# A helical minibinder against a Bacteroides DUF4248 protein

The starting design is an 88-residue minibinder that lays its first two helices against the target, a DUF4248 domain-containing protein from Bacteroides.

Target sequence: MKQTDYEWMLFGCHPVSDVAMAYCSCEHATSSTRAFRKLVKLYPRLYEALCRYGYTERTTTLVPLQIAAIIREWGMPGEAFLEGQKRFKEEKY

Starting design: SNDLLLNAIINATKNLIDKAKANKGDPKKAFKGAVKVSKQMVNAAEDIGDKELIKKAKKFHKQIKAAGEDPDKMIKLAKKFLKQLKKL

Backbone model:
């Protein structure tokens, strides 16, 4: 899992489903998108920044500023974020 | 990091140029998009907290609003702003 696998996120606009699949690893793109939308709301500073950059519940395409806010909060997909996400689910309390 | 948000502002500016070119046939749409994204850049500059960047982003947003439904002027302003951003 190399940085170049997700370098595309640093440029341009991308479907929410593509970004969600990169972070949420659900069986289907639709499930990953739903999981992603729920997950960003659990991170108040991220959600506030996303909304400041134009994100709404109807957003289907993420713009560069929104993607940057996600990477700033969670890191690039695959390493630090996945480990932190796993630990969050396991700690429950 | 701040470098991440600054790079995103740079890419948003490139996207603004691309969309202004693509929407020359619909100047009202190009204008609405440019005003919206340039405001988002001000918000991002404020989140970075760099006073010089905030000043430049606010000036750019003001210039875009003053340009009106003129895609060629929007492109010229955005190219100038992009050059300023790359010096940071």
């Amino acid at each position: 899992m190399k940085q170049t696998d997700y370098e595309w996120m640093l440029f341009g606009c991308h479907p929410v489903s593509d970004v969600a699949m990169a972070y949420c690893s659900c069986e289907h793109a639709t499930s990953s998108t739903r999981a992603f939308r729920k997950l960003v709301k659990l991170y108040p500073r991220l959600y506030e920044a996303l909304c400041r950059y134009g994100y709404t519940e109807r957003t289907t395409t993420l713009v560069p500023l929104q993607i940057a806010a996600i990477i700033r909060e969670w890191g690039m997909p695959g390493e630090a974020f996945l480990e932190g996400q796993k630990r969050f689910k396991e700690e429950k309390y | 990091s701040n470098d991440l948000l600054l790079n995103a502002i740079i890419n948003a500016t490139k996207n603004l140029i691309d969309k202004a070119k693509a929407n020359k046939g619909d100047p009202k749409k190009a204008f609405k998009g440019a005003v919206k994204v340039s405001k988002q850049m001000v918000n991002a500059a404020e989140d970075i907290g760099d006073k010089e960047l905030i000043k430049k982003a606010k000036k750019f947003h003001k210039q875009i609003k003053a340009a009106g439904e003129d895609p060629d002027k929007m492109i010229k302003l955005a190219k100038k702003f992009l050059k300023q951003l790359k010096k940071l």

On the binder's first helix, Leu4, Leu5, Ala8 and Asn11 cover a surface formed by the target's Leu10, Pro64, Leu65, Ala68, Ile71 and Arg72. On its second helix, Gln40, Asn43, Ala44, Glu46 and Asp47 gather around the target's Arg52 and Tyr53.

All structures and effects on binding described here are computed, not measured. Each design is made from and compared with the best so far, called the reference, which is initially the starting design.

## 1. Design p.Leu5His

The edit puts histidine in place of the binder's Leu5, which rests against target Arg72. The mutant is predicted to bind far less avidly than the reference. No reliable placement on the target emerges, so its contacts are unknown. Arginine has a hydrocarbon stem beneath its charged tip, and leucine may suit that stem better than a polar ring does. The edit is dropped.

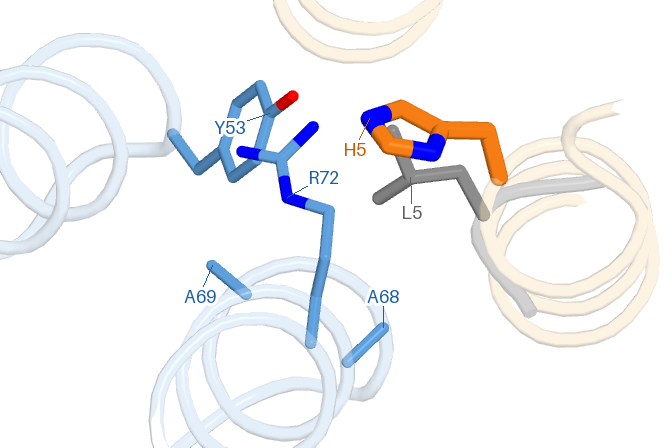
The p.Leu5His edit overlaid on the reference pose near target Tyr53, Ala68, Ala69 and Arg72, with the old side chain gray, the new one orange and target residues blue. The close-ups each come from a single predicted structure, whose polar contacts are dashed; the discussion ignores those that don't recur across predictions.

## 2. Design p.Leu5Asp, p.Glu46Arg

Binder Leu5, the neighbor of target Arg72, becomes aspartate, while binder Glu46, salt-bridged to target Arg52, becomes arginine. Together the edits are expected to leave the binder holding on much less tightly, and neither is kept. The modelled complex is too uncertain to read. Aspartate removes nonpolar surface and arginine brings like charges together, so either could be responsible.

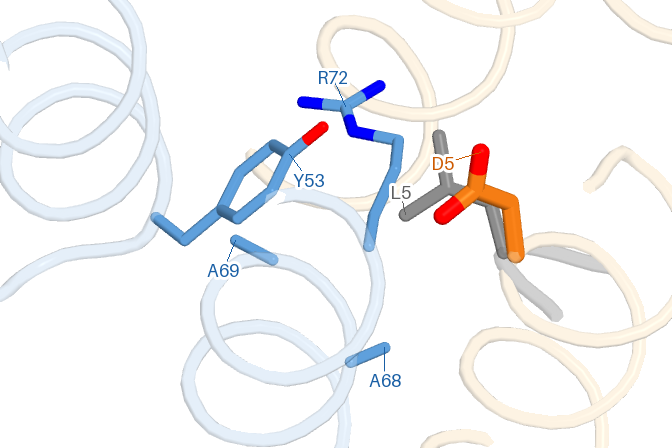
The p.Leu5Asp edit overlaid on the reference pose, with target Tyr53, Ala68, Ala69 and Arg72.

## 3. Design p.Asp47Trp

The binder's Asp47 forms a salt bridge with target Arg52 and a hydrogen bond with target Tyr53. Here its replacement by tryptophan sharply lowers predicted binding, and the reference stands. The variant finds no dependable pose. A bulky, uncharged ring is probably a poor substitute for a carboxylate that serves both an arginine and a tyrosine.

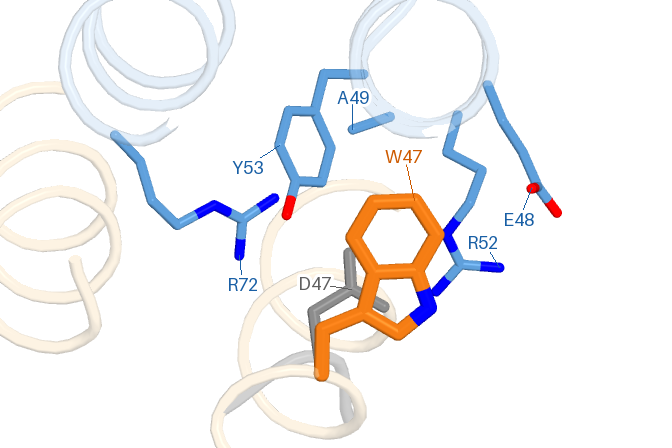
The p.Asp47Trp edit overlaid on the reference pose, with target Glu48, Ala49, Arg52, Tyr53 and Arg72.

## 4. Design p.Leu4Glu

Glutamate replaces binder Leu4, which lies across the target's Ala68, Ile71 and Arg72. According to the prediction, this variant binds worse than the reference, and it is set aside. Its position on the target is uncertain. Although an arginine is nearby, alanine and isoleucine offer a charged group nothing in exchange for the water it would shed, which may explain the loss.

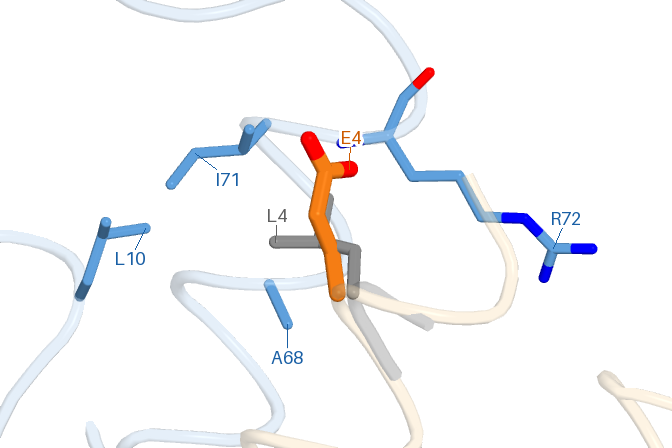
The p.Leu4Glu edit with target Leu10, Ala68, Ile71 and Arg72.

## 5. Design p.Asn7Leu, p.Met41Ala

Binder Asn7, which only grazes target Leu10, becomes leucine, and binder Met41, which just reaches target Leu65, becomes alanine. The variant's computed binding is far weaker than that of the reference, and both edits are discarded. No trustworthy pose results, and such faint original contacts do not explain so large a loss. Asparagine's polar group may matter, or methionine may support the binder's own fold.

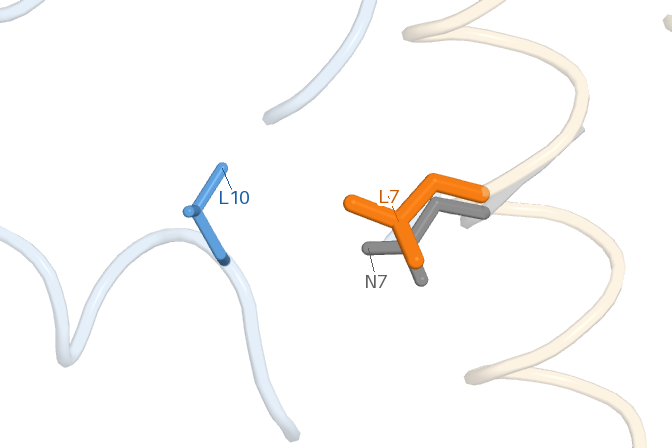
The p.Asn7Leu edit beside target Leu10.

## 6. Design p.Gln40Glu, p.Asp47Glu

Two binder residues become glutamate: Gln40, which leans on target Tyr53 and hydrogen-bonds to its backbone, and Asp47, the partner of target Arg52 and Tyr53. By the prediction, the mutant should bind less avidly than the reference, so it is not carried forward.

Glu47 keeps both partners and adds a salt bridge to target Arg72, and the first helix gains contacts with target Leu10, Phe11 and Pro64. However, Glu40 loses the backbone hydrogen bond, and binder Asn43 gives up its hydrogen bonds to Arg52 and its contact with Tyr53. Glutamate lacks glutamine's hydrogen-bond donor, a plausible cost, though the two edits cannot be separated. An extra salt bridge does not guarantee a better design.

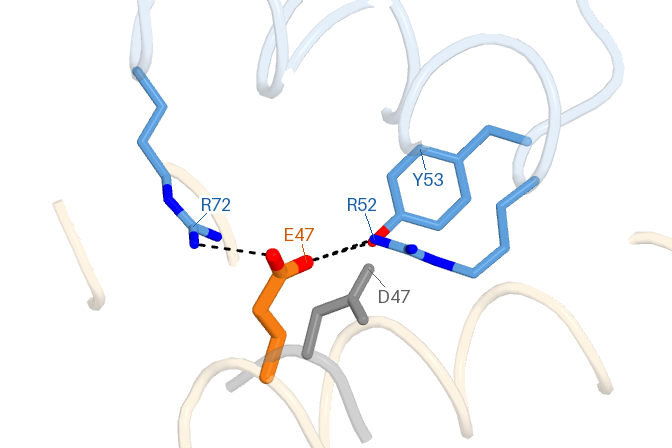
The p.Asp47Glu edit with target Arg52, Tyr53 and Arg72.

## 7. Design p.Met41Ile

The binder's Met41, in glancing contact with target Leu65, changes to isoleucine. The edit is expected to leave binding about as tight as before. Ile41 touches Leu65 just as lightly, and binder Ala12 now meets that leucine too. One sizeable hydrophobic residue seems able to stand in for another here. With no clear gain, Met41 stays.

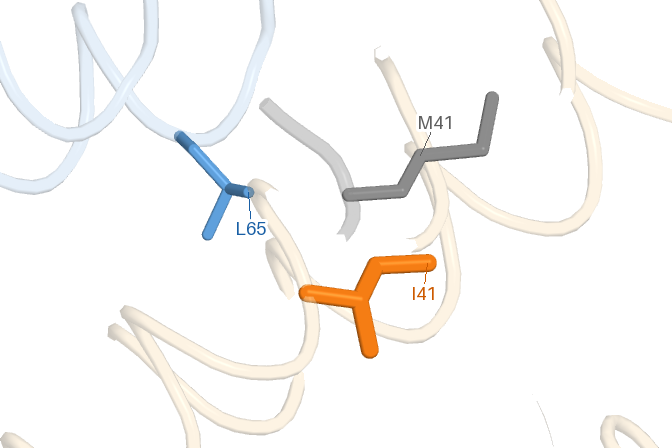
The p.Met41Ile edit beside target Leu65.

## 8. Design p.Ala44Met

Binder Ala44 sits against the target's Tyr53 and Leu65. Here a change to methionine keeps predicted binding roughly steady. Met44 has the same partners, and binder Ala12 again reaches Leu65. The site apparently accommodates a longer, flexible side chain without rewarding it, and the reference is unchanged.

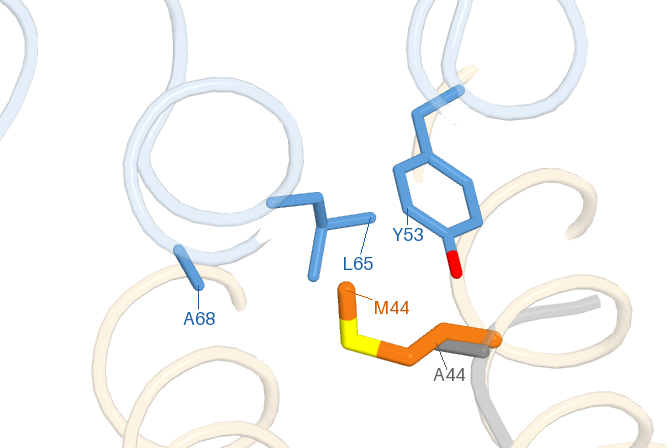
The p.Ala44Met edit with target Tyr53, Leu65 and Ala68.

## 9. Design p.Leu4Gln, p.Asp47Asn

Amides replace binder Leu4, which covers target Ala68, Ile71 and Arg72, and binder Asp47, which bonds to target Arg52 and Tyr53. According to the prediction, the variant binds far worse than the reference, and it is abandoned. It has no well-defined place on the target. Glutamine makes a hydrophobic contact polar, while asparagine keeps aspartate's shape without its charge. Both losses fit the earlier designs, but their shares are unknown.

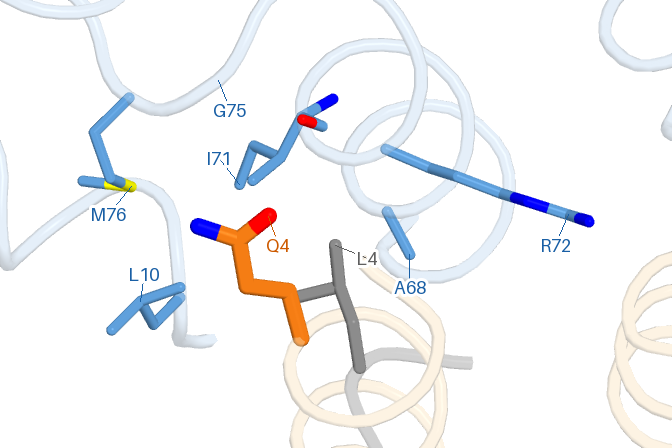
The p.Leu4Gln edit with target Leu10, Ala68, Ile71, Arg72, Gly75 and Met76.

## 10. Design p.Asn43Tyr, p.Ala44Gly

Binder Asn43, which touches target Arg52 and Tyr53 and hydrogen-bonds with the former, becomes tyrosine. Its neighbor Ala44, against target Tyr53 and Leu65, becomes glycine. In the computed comparison, the variant binds more strongly, and it becomes the reference.

Tyr43 lies against Arg52 and Tyr53 without the old hydrogen bonds, Gly44 only skims the target, and binder Glu46 loses its salt bridge. On the first helix, Asn7 gains a hydrogen bond to the backbone of target Leu10, and Ala8 reaches target Pro64. A broader side chain beside a smaller one may let the helices seat better, but neither edit can be credited alone.

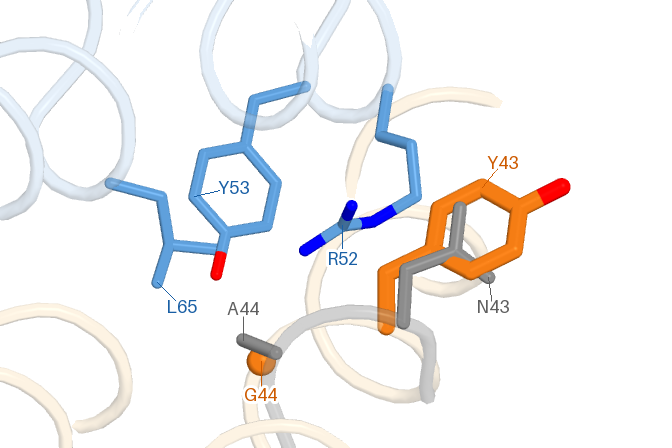
The p.Asn43Tyr and p.Ala44Gly edits with target Arg52, Tyr53 and Leu65.

## 11. Design p.Asn11Gln

In the reference, binder Asn11 contacts target Phe11 and Pro64 and hydrogen-bonds to the backbone of target Leu10. The edit lengthens it to glutamine. The mutant is predicted to bind more avidly, and it takes over as the reference. Gln11 retains Phe11 and Pro64 but bonds instead to the backbone of Gly12, in a target loop. The extra methylene probably lets the amide reach a better-placed partner, and glutamine also suits a helix better than asparagine.

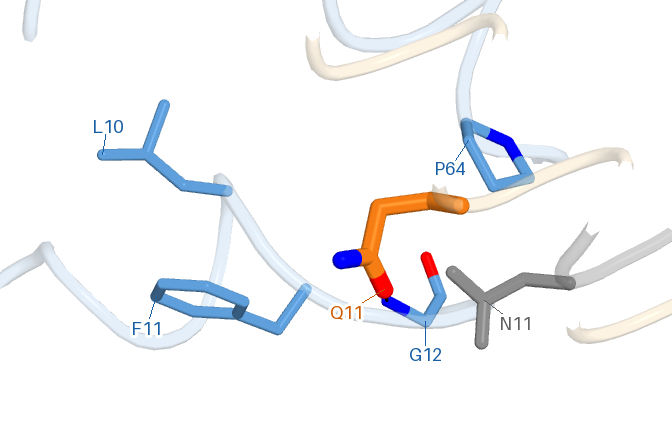
The p.Asn11Gln edit with target Leu10, Phe11, Gly12 and Pro64.

## 12. Design p.Tyr43Met

Methionine replaces binder Tyr43, which rests on target Arg52 and Tyr53. The edit probably leaves the modelled binder holding about as tightly. Met43 covers the same residues, suggesting that neither the aromatic ring nor its hydroxyl is essential. Tyr43 is retained.

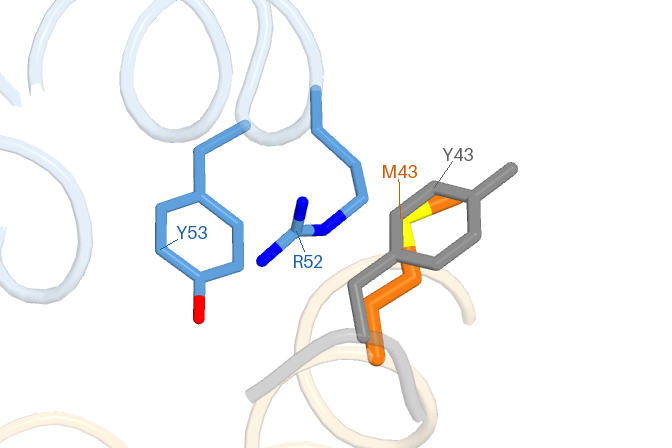
The p.Tyr43Met edit with target Arg52 and Tyr53.

## 13. Design p.Ile48Ala

Binder Ile48, on the second helix, has no persistent contact with the target. Here trimming it to alanine raises predicted binding, and the variant becomes the reference. Ala48 makes no lasting contact either, so the contacts do not explain the gain. Alanine's preference for helices, or altered packing next to Asp47, might contribute.

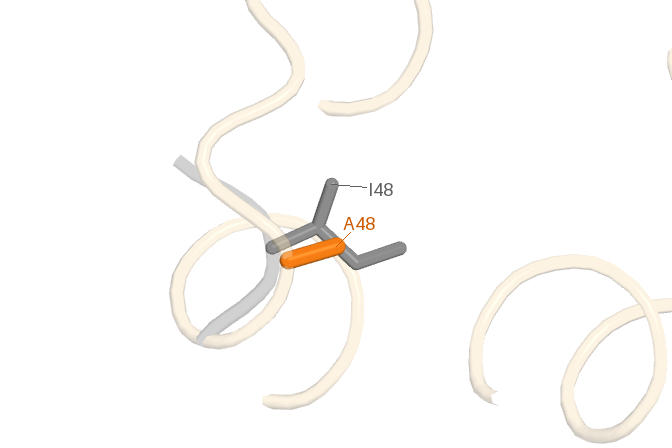
The p.Ile48Ala edit, with no target residue close enough to be drawn.

## 14. Design p.Gln40Lys

Lysine replaces binder Gln40, which lies against target Tyr53 and hydrogen-bonds to its backbone. According to the prediction, the variant binds far worse than the reference, and Gln40 stays. The binder shifts, the hydrogen bond disappears, and Lys40 merely brushes Tyr53 and Leu65. Glutamate also loses this bond in design 6, so the site seems to prefer a neutral amide to either charge.

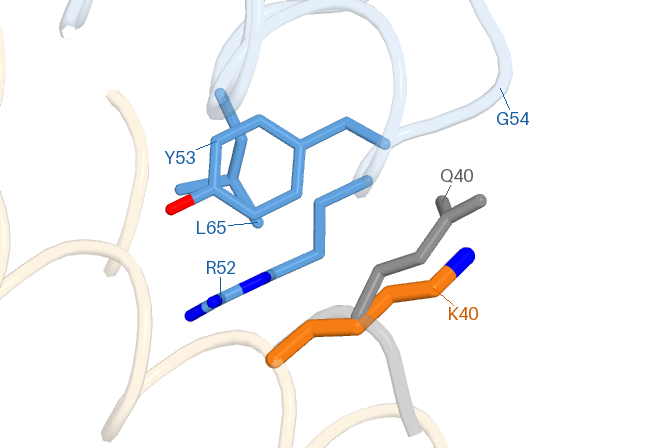
The p.Gln40Lys edit with target Arg52, Tyr53, Gly54 and Leu65.

## 15. Design p.Tyr43Gln, p.Gly44Ala

Binder Tyr43, against target Arg52 and Tyr53, becomes glutamine, and Gly44, marginally touching target Tyr53 and Leu65, returns to alanine. Computed binding is about as strong as that of the reference, which remains in place.

Gln43 makes only light contact, while Ala44 settles against Tyr53. Binder Leu5 loses touch with target Arg72, and binder Ala8 with target Pro64. The neighboring edits may offset each other, or these positions may simply be tolerant. Leu5's value may also extend beyond its contact with the arginine.

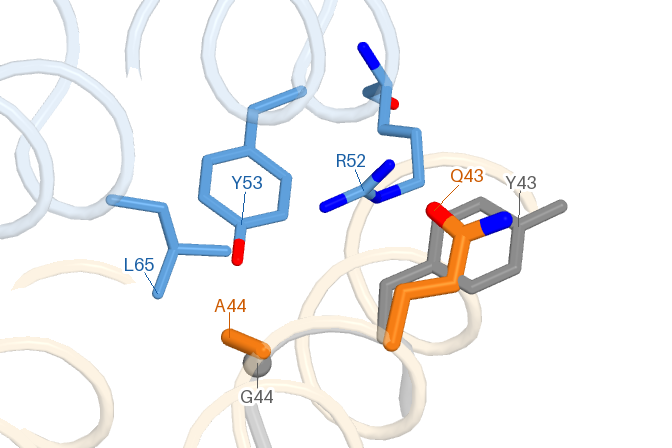
The p.Tyr43Gln and p.Gly44Ala edits with target Arg52, Tyr53 and Leu65.

## 16. Design p.Ile9Gln, p.Asp47Leu

Binder Ile9, at the fringe of target Leu65, becomes glutamine. Leucine replaces binder Asp47, which bonds to target Arg52 and Tyr53 and now, through its backbone, to target Arg72. The mutant is expected to bind far less avidly than the reference, and neither edit is kept. No credible pose is found. Removing the carboxylate again is a likely cause, though a polar residue at position 9 could also disturb the binder's packing.

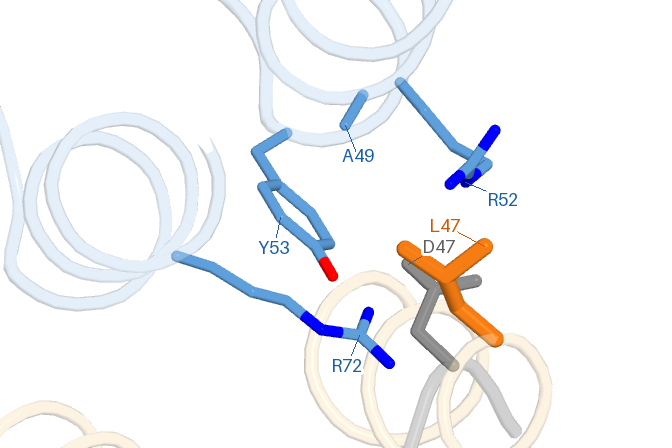
The p.Asp47Leu edit overlaid on the reference pose, with target Ala49, Arg52, Tyr53 and Arg72.

## The final design and what the target wants

The best overall is design 13, carrying p.Asn11Gln, p.Asn43Tyr, p.Ala44Gly and p.Ile48Ala. It is predicted to bind far better than the starting design, with a confidently modelled interface.

Final design: SNDLLLNAIIQATKNLIDKAKANKGDPKKAFKGAVKVSKQMVYGAEDAGDKELIKKAKKFHKQIKAAGEDPDKMIKLAKKFLKQLKKL

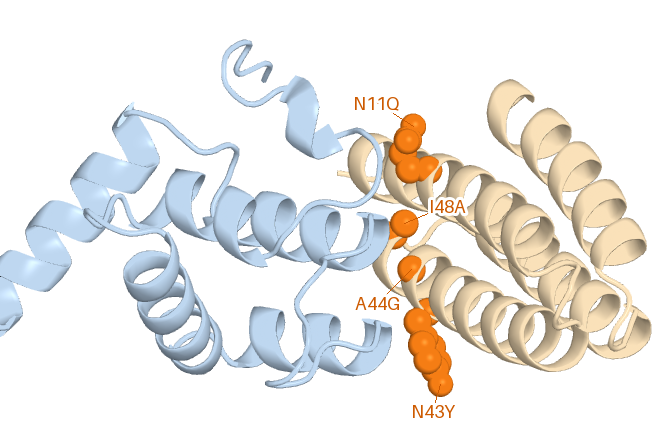
The whole final complex, with the target pale blue, the binder pale orange and side chains that differ from the start as orange spheres.

On the binder's first helix, the predictions favor leucines at positions 4 and 5, facing the target's Ala68, Ile71 and Arg72, with Ala8 over target Pro64 and Leu65. They favor glutamine at position 11 to reach the backbone of target Gly12, while the retained Asn7 bonds to the backbone of target Leu10.

On the second helix, they favor a neutral amide at position 40 for the backbone of target Tyr53, and aspartate at 47 for target Arg52 and Tyr53. Binder positions 43 and 44 allow more variety: tyrosine or methionine beside glycine serves, as does glutamine beside alanine. Methionine and isoleucine both suit position 41, and alanine is preferred to isoleucine at 48.

The changes to avoid, by these predictions, are polar or charged replacements for binder Leu4 and Leu5, a charge at position 40, and loss of the negative charge at 47.